Engineer: Which surface of the target, the replication protein A 14 kDa subunit, does this nanobody cover?

Target: MDNFARPRINGAMLSSYQGRNVCLLGVAKYVDNSGKFFTIHTSDGQDVKVEMQEPLNEYVAGLTEVHGTVNKNSIVCENYIVFSDEASGTFNMELYNQAVELQTKLPNHYITGVTQE

Starting nanobody: QVQLVESGGGPVEAGGSLRLSCAASGRTPSIYLMAWFRQAPGKEREFLSVLNVILEKPSIADSVKGRFTMSRDPAKITVYLQMNGLKPEDTAVYYCAAGASVNLRGGRNPEVYKDWGQGTQVTVSS

Modelled complex:
Amino acid sequence: MDNFARPRINGAMLSSYQGRNVCLLGVAKYVDNSGKFFTIHTSDGQDVKVEMQEPLNEYVAGLTEVHGTVNKNSIVCENYIVFSDEASGTFNMELYNQAVELQTKLPNHYITGVTQE
Amino acid sequence: QVQLVESGGGPVEAGGSLRLSCAASGRTPSIYLMAWFRQAPGKEREFLSVLNVILEKPSIADSVKGRFTMSRDPAKITVYLQMNGLKPEDTAVYYCAAGASVNLRGGRNPEVYKDWGQGTQVTVSS
Repeated sequence: MDNFARPRINGAMLSSYQGRNVCLLGVAKYVDNSGKFFTIHTSDGQDVKVEMQEPLNEYVAGLTEVHGTVNKNSIVCENYIVFSDEASGTFNMELYNQAVELQTKLPNHYITGVTQE
Repeated sequence: QVQLVESGGGPVEAGGSLRLSCAASGRTPSIYLMAWFRQAPGKEREFLSVLNVILEKPSIADSVKGRFTMSRDPAKITVYLQMNGLKPEDTAVYYCAAGASVNLRGGRNPEVYKDWGQGTQVTVSS
């Protein structure tokens, strides 16, 4: 799979990725009462609306990865993955954000192994 | 770089209460967990509580559950440790820690925290 088919971005990069299919990772913290969207606190500290194509029927909170298309200041969600506390045990958001920003500066370099240190 | 400043420690009589505060400044958007630890003389650092500052979700050590509670200021990255029913065994230096880990369970491990306060002394007399 081509790693650049769905680039990983942070909140600051939304304006540069309008209309593109992206991966946005952060901490989900608020679900609209109707289930039409939730808010994700991104790796660079921005709150981004995630627009659901079908209303949520569950609570979404914690480390979450969203796959979707950038629409202005939001993401139109195609799929999301909520990580359990166990699965997120070594995850470090600061290191992740550094990797996201580095990857955009070195597009032919594959960055793996970002871990909590 | 995050700076952490603890306050609210001091002497207290057994059965009394204290509220510790930890104010965070600097690169605070990089903070996801804040925690309280303590260290008594000759002992290893002990986990007390951790809070996911984004979700405002606390977890507290079983040894102090029911006596200690952790919370944050809704407007800023300042966390509190409310300590009730204090015992002489609670005498220690209390430390605030902050990090970019997102997992509450992992936050029990002091190694996940990059930034630490200088500590505040709590002394409980009988």

Analyst: It covers the target's strand residues Val27, Lys29, His41 and Leu63, plus a stretch of helix and loop from Asp85 to Glu94. All three binding loops, CDR1 to CDR3, take part. Numbering runs sequentially along each chain, without an antibody scheme. Every structure and outcome here is predicted; nothing is measured.

Engineer: The binder's Gly106, in CDR3, has no steady target contact. Does Gly106Arg gain or lose affinity?

Analyst: It loses predicted affinity, so the parent, our best design so far, stays. No reliable binding pose emerges; perhaps the loop needs glycine's flexibility.

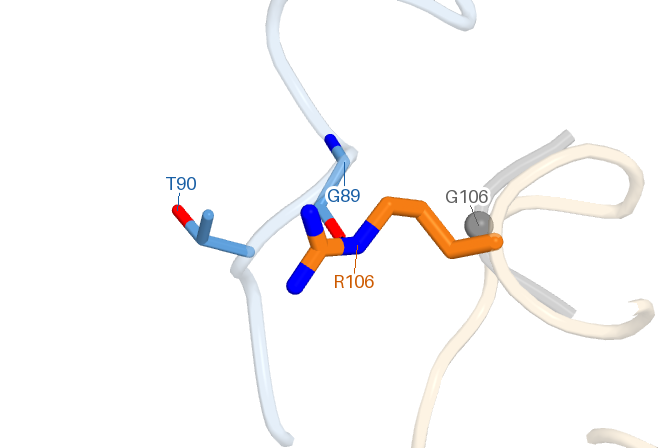
Gly106Arg, with the old residue gray, the new one orange, and target Gly89 and Thr90 blue. Throughout, dashed lines are the polar contacts of just the one model drawn; the text follows the consensus of the predictions, so the two can differ.

Engineer: Ile54 in CDR2 rests against target Val27, Lys29 and His41. Is Ile54Phe bad news for binding?

Analyst: Yes, predicted binding suffers. The binder's placement becomes uncertain, possibly because the ring is too bulky there.

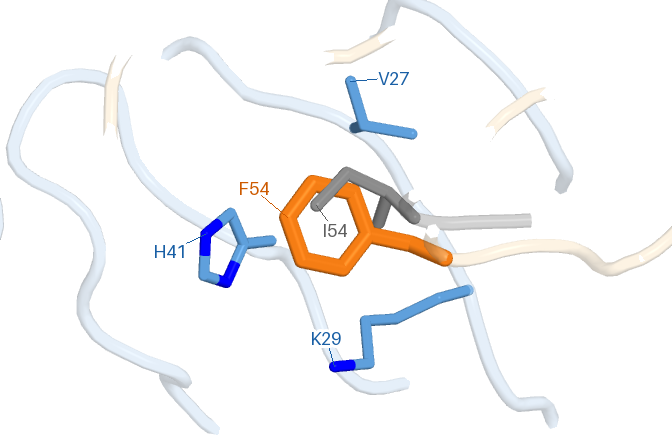
Ile54Phe with target Val27, Lys29 and His41.

Engineer: Ser101 in CDR3 only grazes target Gly89, Phe91 and Asn92. Would Ser101Phe be an upgrade?

Analyst: Yes, a predicted upgrade, and the new parent. The ring lies against target Thr90 and Asn92, probably burying surface that serine leaves open.

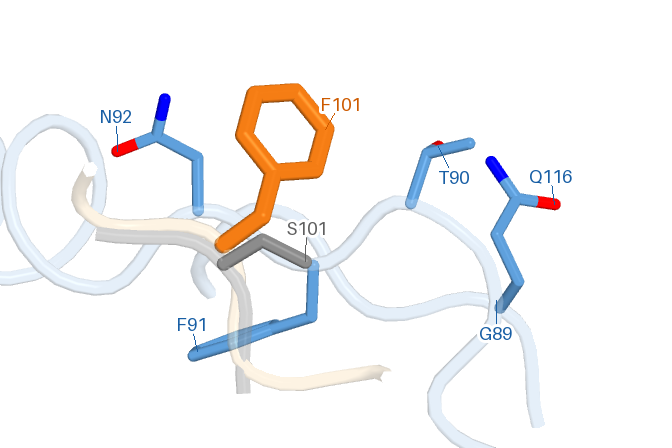
Ser101Phe with target Gly89, Thr90, Phe91 and Asn92.

Engineer: Pro29 in CDR1 brushes target Asp44. Give me a call on Pro29Phe: keep, cut, or indifferent?

Analyst: Keep; modelled binding improves, so it joins the parent. Phenylalanine packs against Asp44, and binder Arg105 gains a salt bridge to target Glu86. The ring's longer reach may help, as may freeing the backbone from proline.

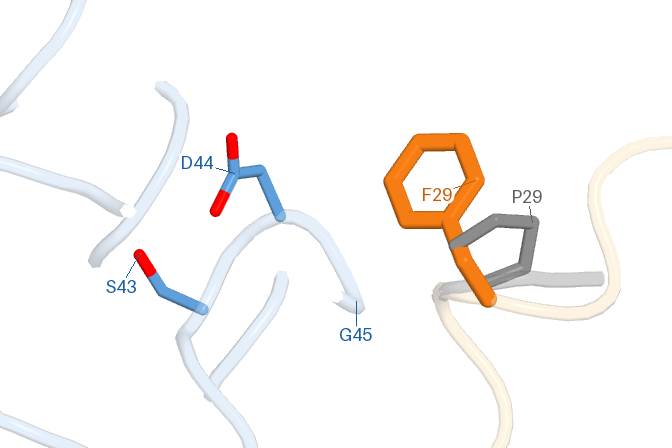
Pro29Phe with target Ser43, Asp44 and Gly45.

Engineer: Arg27 in CDR1, initially paired with target Glu94, now lacks a steady partner. Leu55 in CDR2 sits on target Val27 and Lys29. Does Arg27Lys with Leu55Arg gain or lose affinity?

Analyst: It loses heavily in the prediction, with no dependable pose. Putting charge against nonpolar Val27 and positive Lys29 is a plausible cause, though neither replacement is isolated.

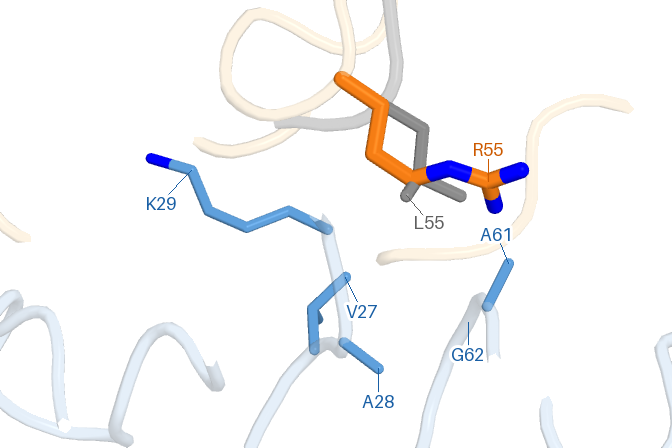
Leu55Arg with target Val27 and Lys29.

Engineer: Ala100 in CDR3 shares a backbone hydrogen bond with target Met93 and touches Glu94. Is Ala100Val, with Arg27Tyr at that unengaged CDR1 position, bad news?

Analyst: Yes, computed binding suffers badly, and the complex is uncertain. A branched side chain might crowd the backbone bond, but the tyrosine could also contribute.

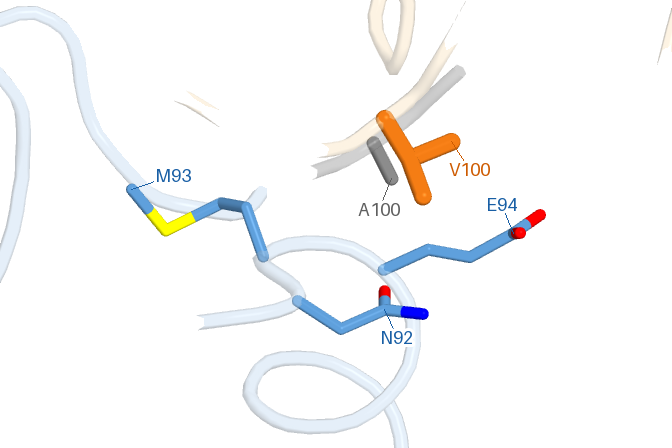
Ala100Val with target Asn92, Met93 and Glu94.

Engineer: Binder Phe29 touches target Asp44. Val102 in CDR3 nestles among target Leu63, Phe91 and Met93, bonding to Phe91's backbone. Would Phe29Leu with Val102Thr be an upgrade?

Analyst: No, a large predicted downgrade, without a convincing pose. Threonine would bring a hydroxyl into a greasy hollow, and leucine removes a ring; either could be costly.

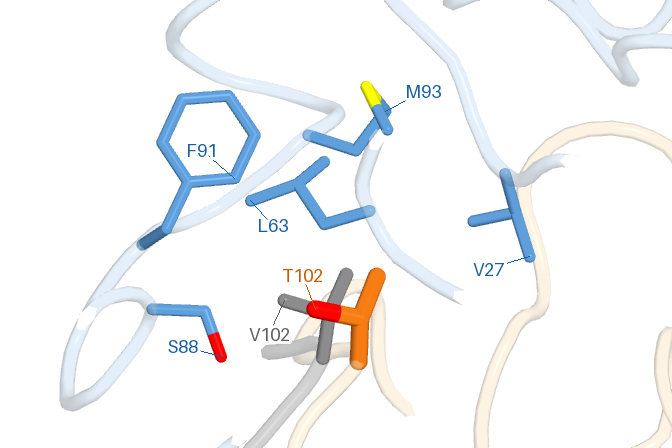
Val102Thr with target Leu63, Phe91 and Met93.

Engineer: Back to binder Leu55, on target Val27 and Lys29. Your call on Leu55Phe alone?

Analyst: Cut; expected binding worsens sharply, and the binder has no trustworthy placement. Both side chains are hydrophobic, so size and shape seem to matter here.

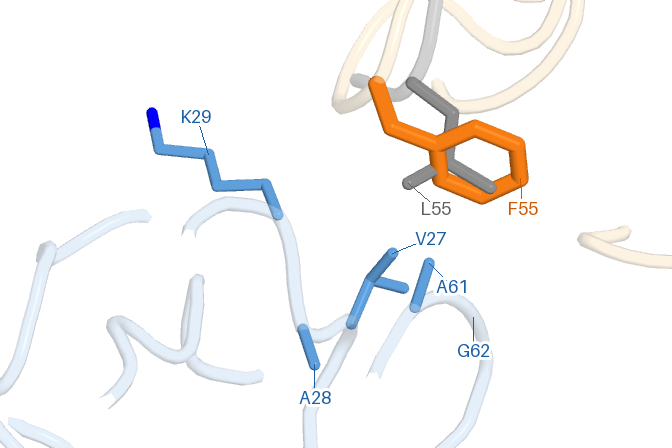
Leu55Phe with target Val27 and Lys29.

Engineer: In CDR3, Leu104 skims target Asp85, and Lys114 forms a salt bridge with target Glu94. Tell me whether Leu104Gln with Lys114Tyr gains or loses affinity.

Analyst: It loses predicted affinity. The glutamine finds no lasting contact, while the tyrosine hydrogen-bonds to target Asn92. That bond may not repay the lost charge pair, although the two replacements' effects are mixed together.

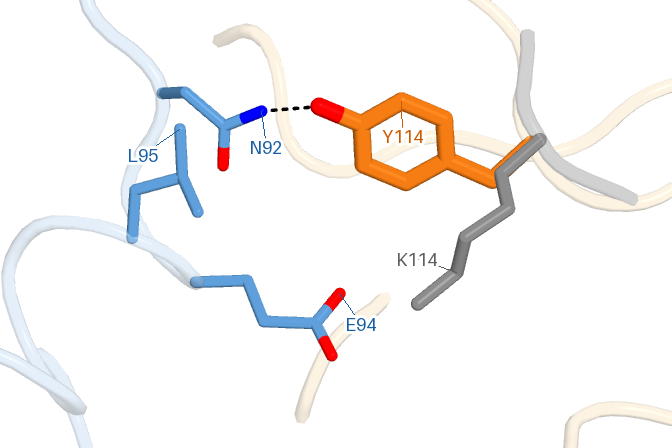
Lys114Tyr with target Asn92, Glu94 and Leu95.

Engineer: Glu56 in CDR2 has no stable contact, while Arg105 in CDR3 leans on target Glu86 and forms that salt bridge. Is Glu56Asp with Arg105Lys bad news?

Analyst: No, good news: predicted binding rises, and both enter the parent. Neither new residue holds a target contact and the bridge disappears, so the contacts don't explain the gain.

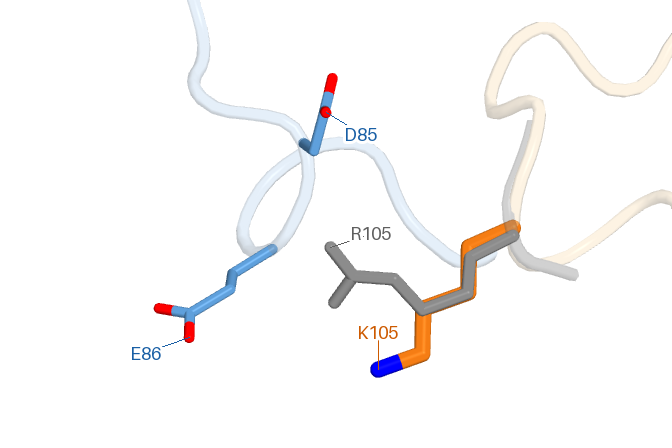
Arg105Lys with target Asp85 and Glu86.

Engineer: Binder Phe29 still meets target Asp44, and binder Leu55 covers target Val27 and Lys29. Suppose someone swaps in Phe29Tyr and Leu55Ala. An upgrade?

Analyst: No, a steep modelled downgrade, leaving no reliable pose. Alanine may be too short to cover Val27, though tyrosine's added hydroxyl could share the blame.

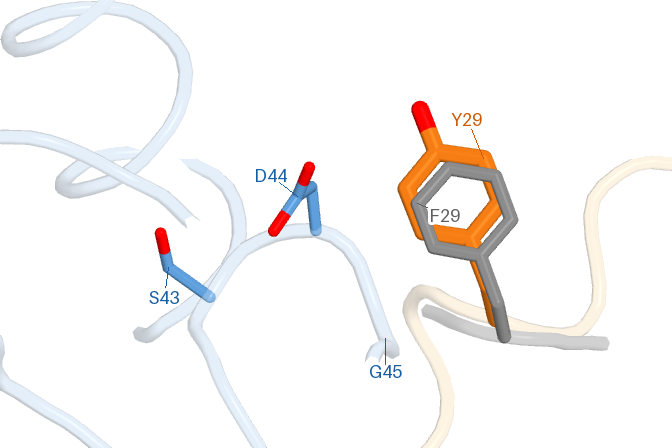
Phe29Tyr with target Ser43, Asp44 and Gly45.

Engineer: Binder Phe101 rests on target Thr90 and Asn92. Pair Phe101Val with Leu55Lys, at the target's Val27 and Lys29 patch: keep, cut, or indifferent?

Analyst: Cut; predicted binding worsens greatly, and the arrangement is unresolved. The lysine may repel Lys29, while valine offers less packing surface than a ring.

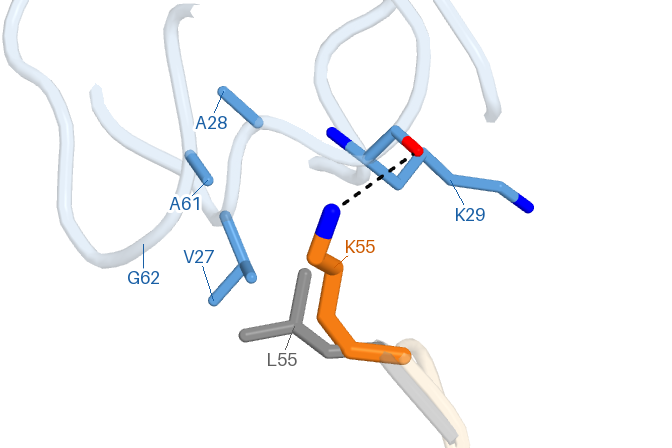
Leu55Lys with target Val27 and Lys29.

Engineer: Binder Ala100 still engages target Met93 and Glu94, while binder Gly106 has no regular partner. Does Ala100Ile with Gly106Glu gain or lose affinity?

Analyst: It loses a great deal of computed affinity, with no credible pose. Crowding at position 100 is again plausible, but replacing Gly106 alone with arginine is already unfavorable, so either site could be responsible.

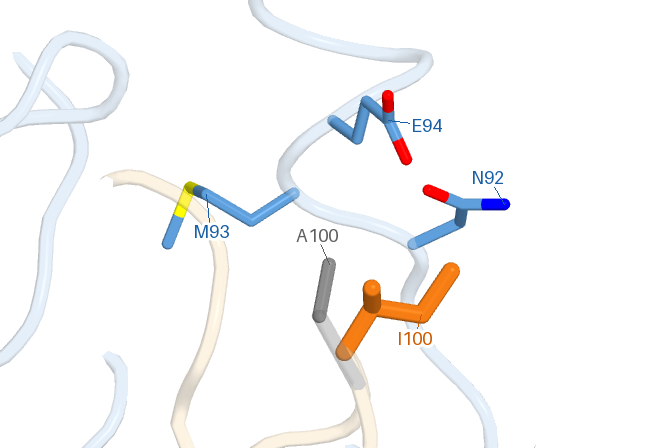
Ala100Ile with target Asn92, Met93 and Glu94.

Engineer: Leu55Gly with Ala100Thr changes the residues facing target Val27 and Lys29, and Met93 and Glu94, respectively. Real talk, is that bad news?

Analyst: Yes, expected binding suffers severely, and no clear docking emerges. Glycine removes the packing side chain, and threonine branches near the backbone like valine and isoleucine. Both may hurt.

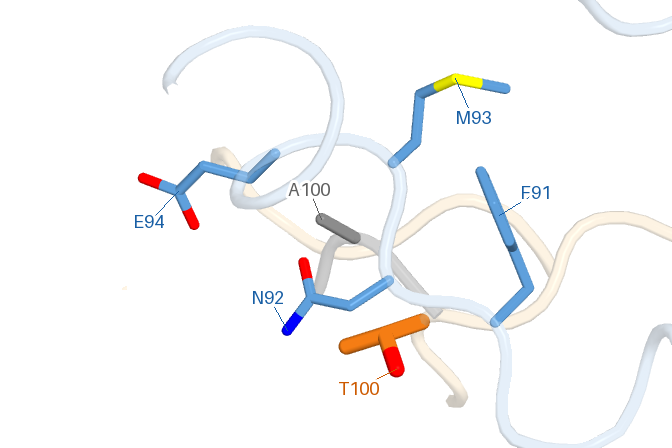
Ala100Thr with target Asn92, Met93 and Glu94.

Engineer: In CDR3, Asn103 hydrogen-bonds to target Asp85's backbone, and Arg108 makes no persistent contact. Would Asn103Gly with Arg108Tyr be an upgrade?

Analyst: Yes, a large predicted upgrade, and the new parent. Gly103 forms a backbone-to-backbone hydrogen bond with target Ser88. The backbones of binder Leu104 and Lys105 now bond to target Asp85, and binder Phe101 reaches target Phe91. Glycine may let the loop settle closer. Tyr108 has no steady contact, but an indirect contribution remains possible.

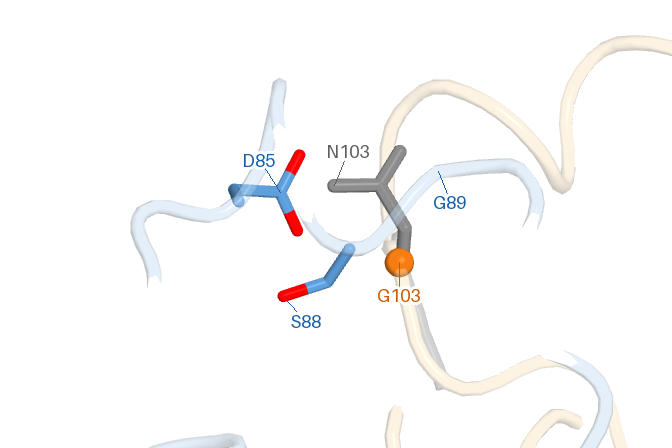
Asn103Gly with target Asp85, Ser88 and Gly89.

Engineer: Tyr32 in CDR1 lies against target Val27, His41 and Met93 and hydrogen-bonds to Thr42's backbone. Your call on Tyr32Trp with Leu55Ile, where leucine touches target Val27 and Lys29?

Analyst: Cut; modelled binding worsens. Tryptophan keeps the packing and adds target Thr42 and Ser43, but loses the hydrogen bond. Isoleucine retains only Val27. Binder Phe29 also loses target Asp44, and binder Phe101 loses target Phe91, suggesting that the pair shifts the wider fit.

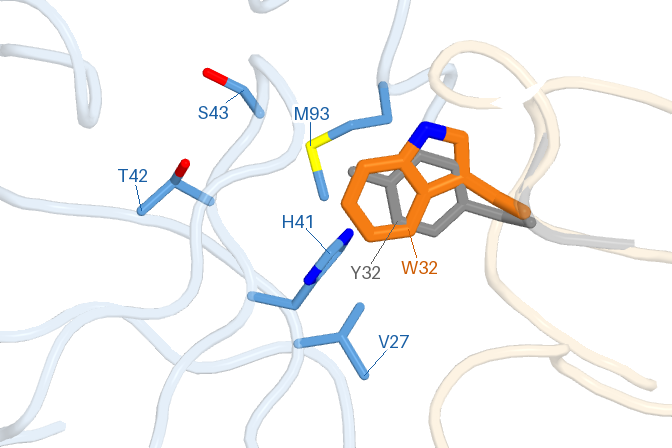
Tyr32Trp with target Val27, His41, Thr42, Ser43 and Met93.

Engineer: Binder Phe101 spans target Thr90, Phe91 and Asn92, and binder Leu104 bonds through its backbone to target Asp85. Does Phe101Asp with Leu104Met gain or lose affinity?

Analyst: It loses predicted affinity by a wide margin. Aspartate touches Thr90 and hydrogen-bonds to Asn92, while methionine holds no contact. Binder Val102 leaves target Leu63, and binder Gly103 loses its bond to target Ser88. Together, the replacements appear to unseat part of CDR3.

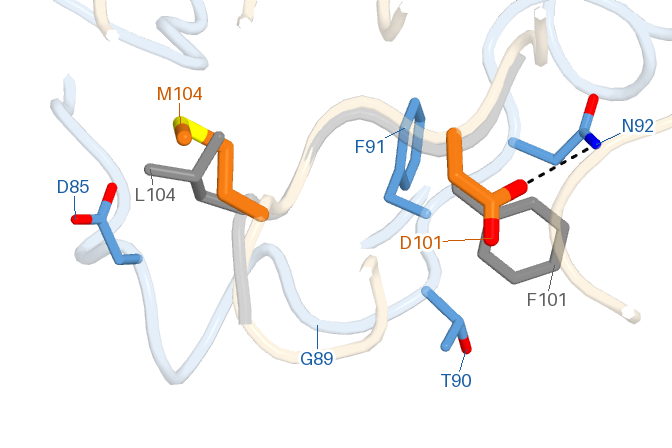
Phe101Asp and Leu104Met with target Asp85, Thr90, Phe91 and Asn92.

Engineer: Which design comes out best overall?

Analyst: The one carrying Pro29Phe, Glu56Asp, Ser101Phe, Asn103Gly, Arg105Lys and Arg108Tyr. It is predicted to bind far better than the start, with a confidently modelled interface.

Final nanobody: QVQLVESGGGPVEAGGSLRLSCAASGRTFSIYLMAWFRQAPGKEREFLSVLNVILDKPSIADSVKGRFTMSRDPAKITVYLQMNGLKPEDTAVYYCAAGAFVGLKGGYNPEVYKDWGQGTQVTVSS

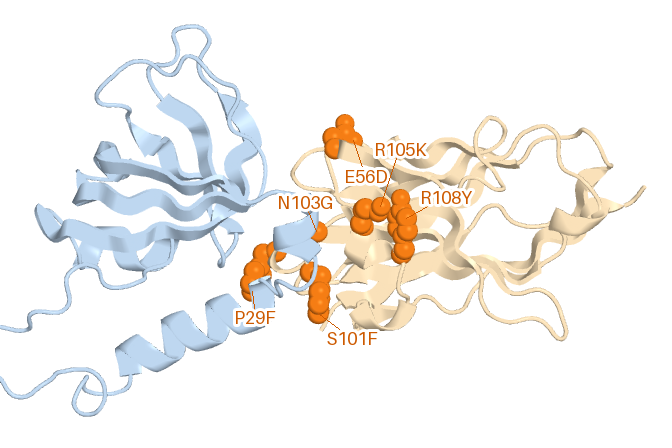
The final complex, with the target pale blue, the binder pale orange, and side chains that differ from the start as orange spheres.

Engineer: So what does this target want from a binder?

Analyst: Over the target's Val27, Lys29 and His41, the predictions favor closely fitted aliphatic side chains, binder Ile54 and Leu55, beside Tyr32 with its hydrogen bond. They favor phenylalanine at binder positions 29 and 101, each supported by a single replacement.

Along target Asp85 to Glu94, they favor a CDR3 that bonds through its backbone, with small Ala100, hydrophobic Val102 and flexible Gly103, plus positive Lys114 opposite target Glu94. Those preferences come from paired replacements, so they are less certain.

They argue against phenylalanine at binder positions 54 and 55, and against replacing Gly106. More tentatively, they disfavor positive charge or a shortened side chain at 55, branching at 100, and polar residues at 101 and 102.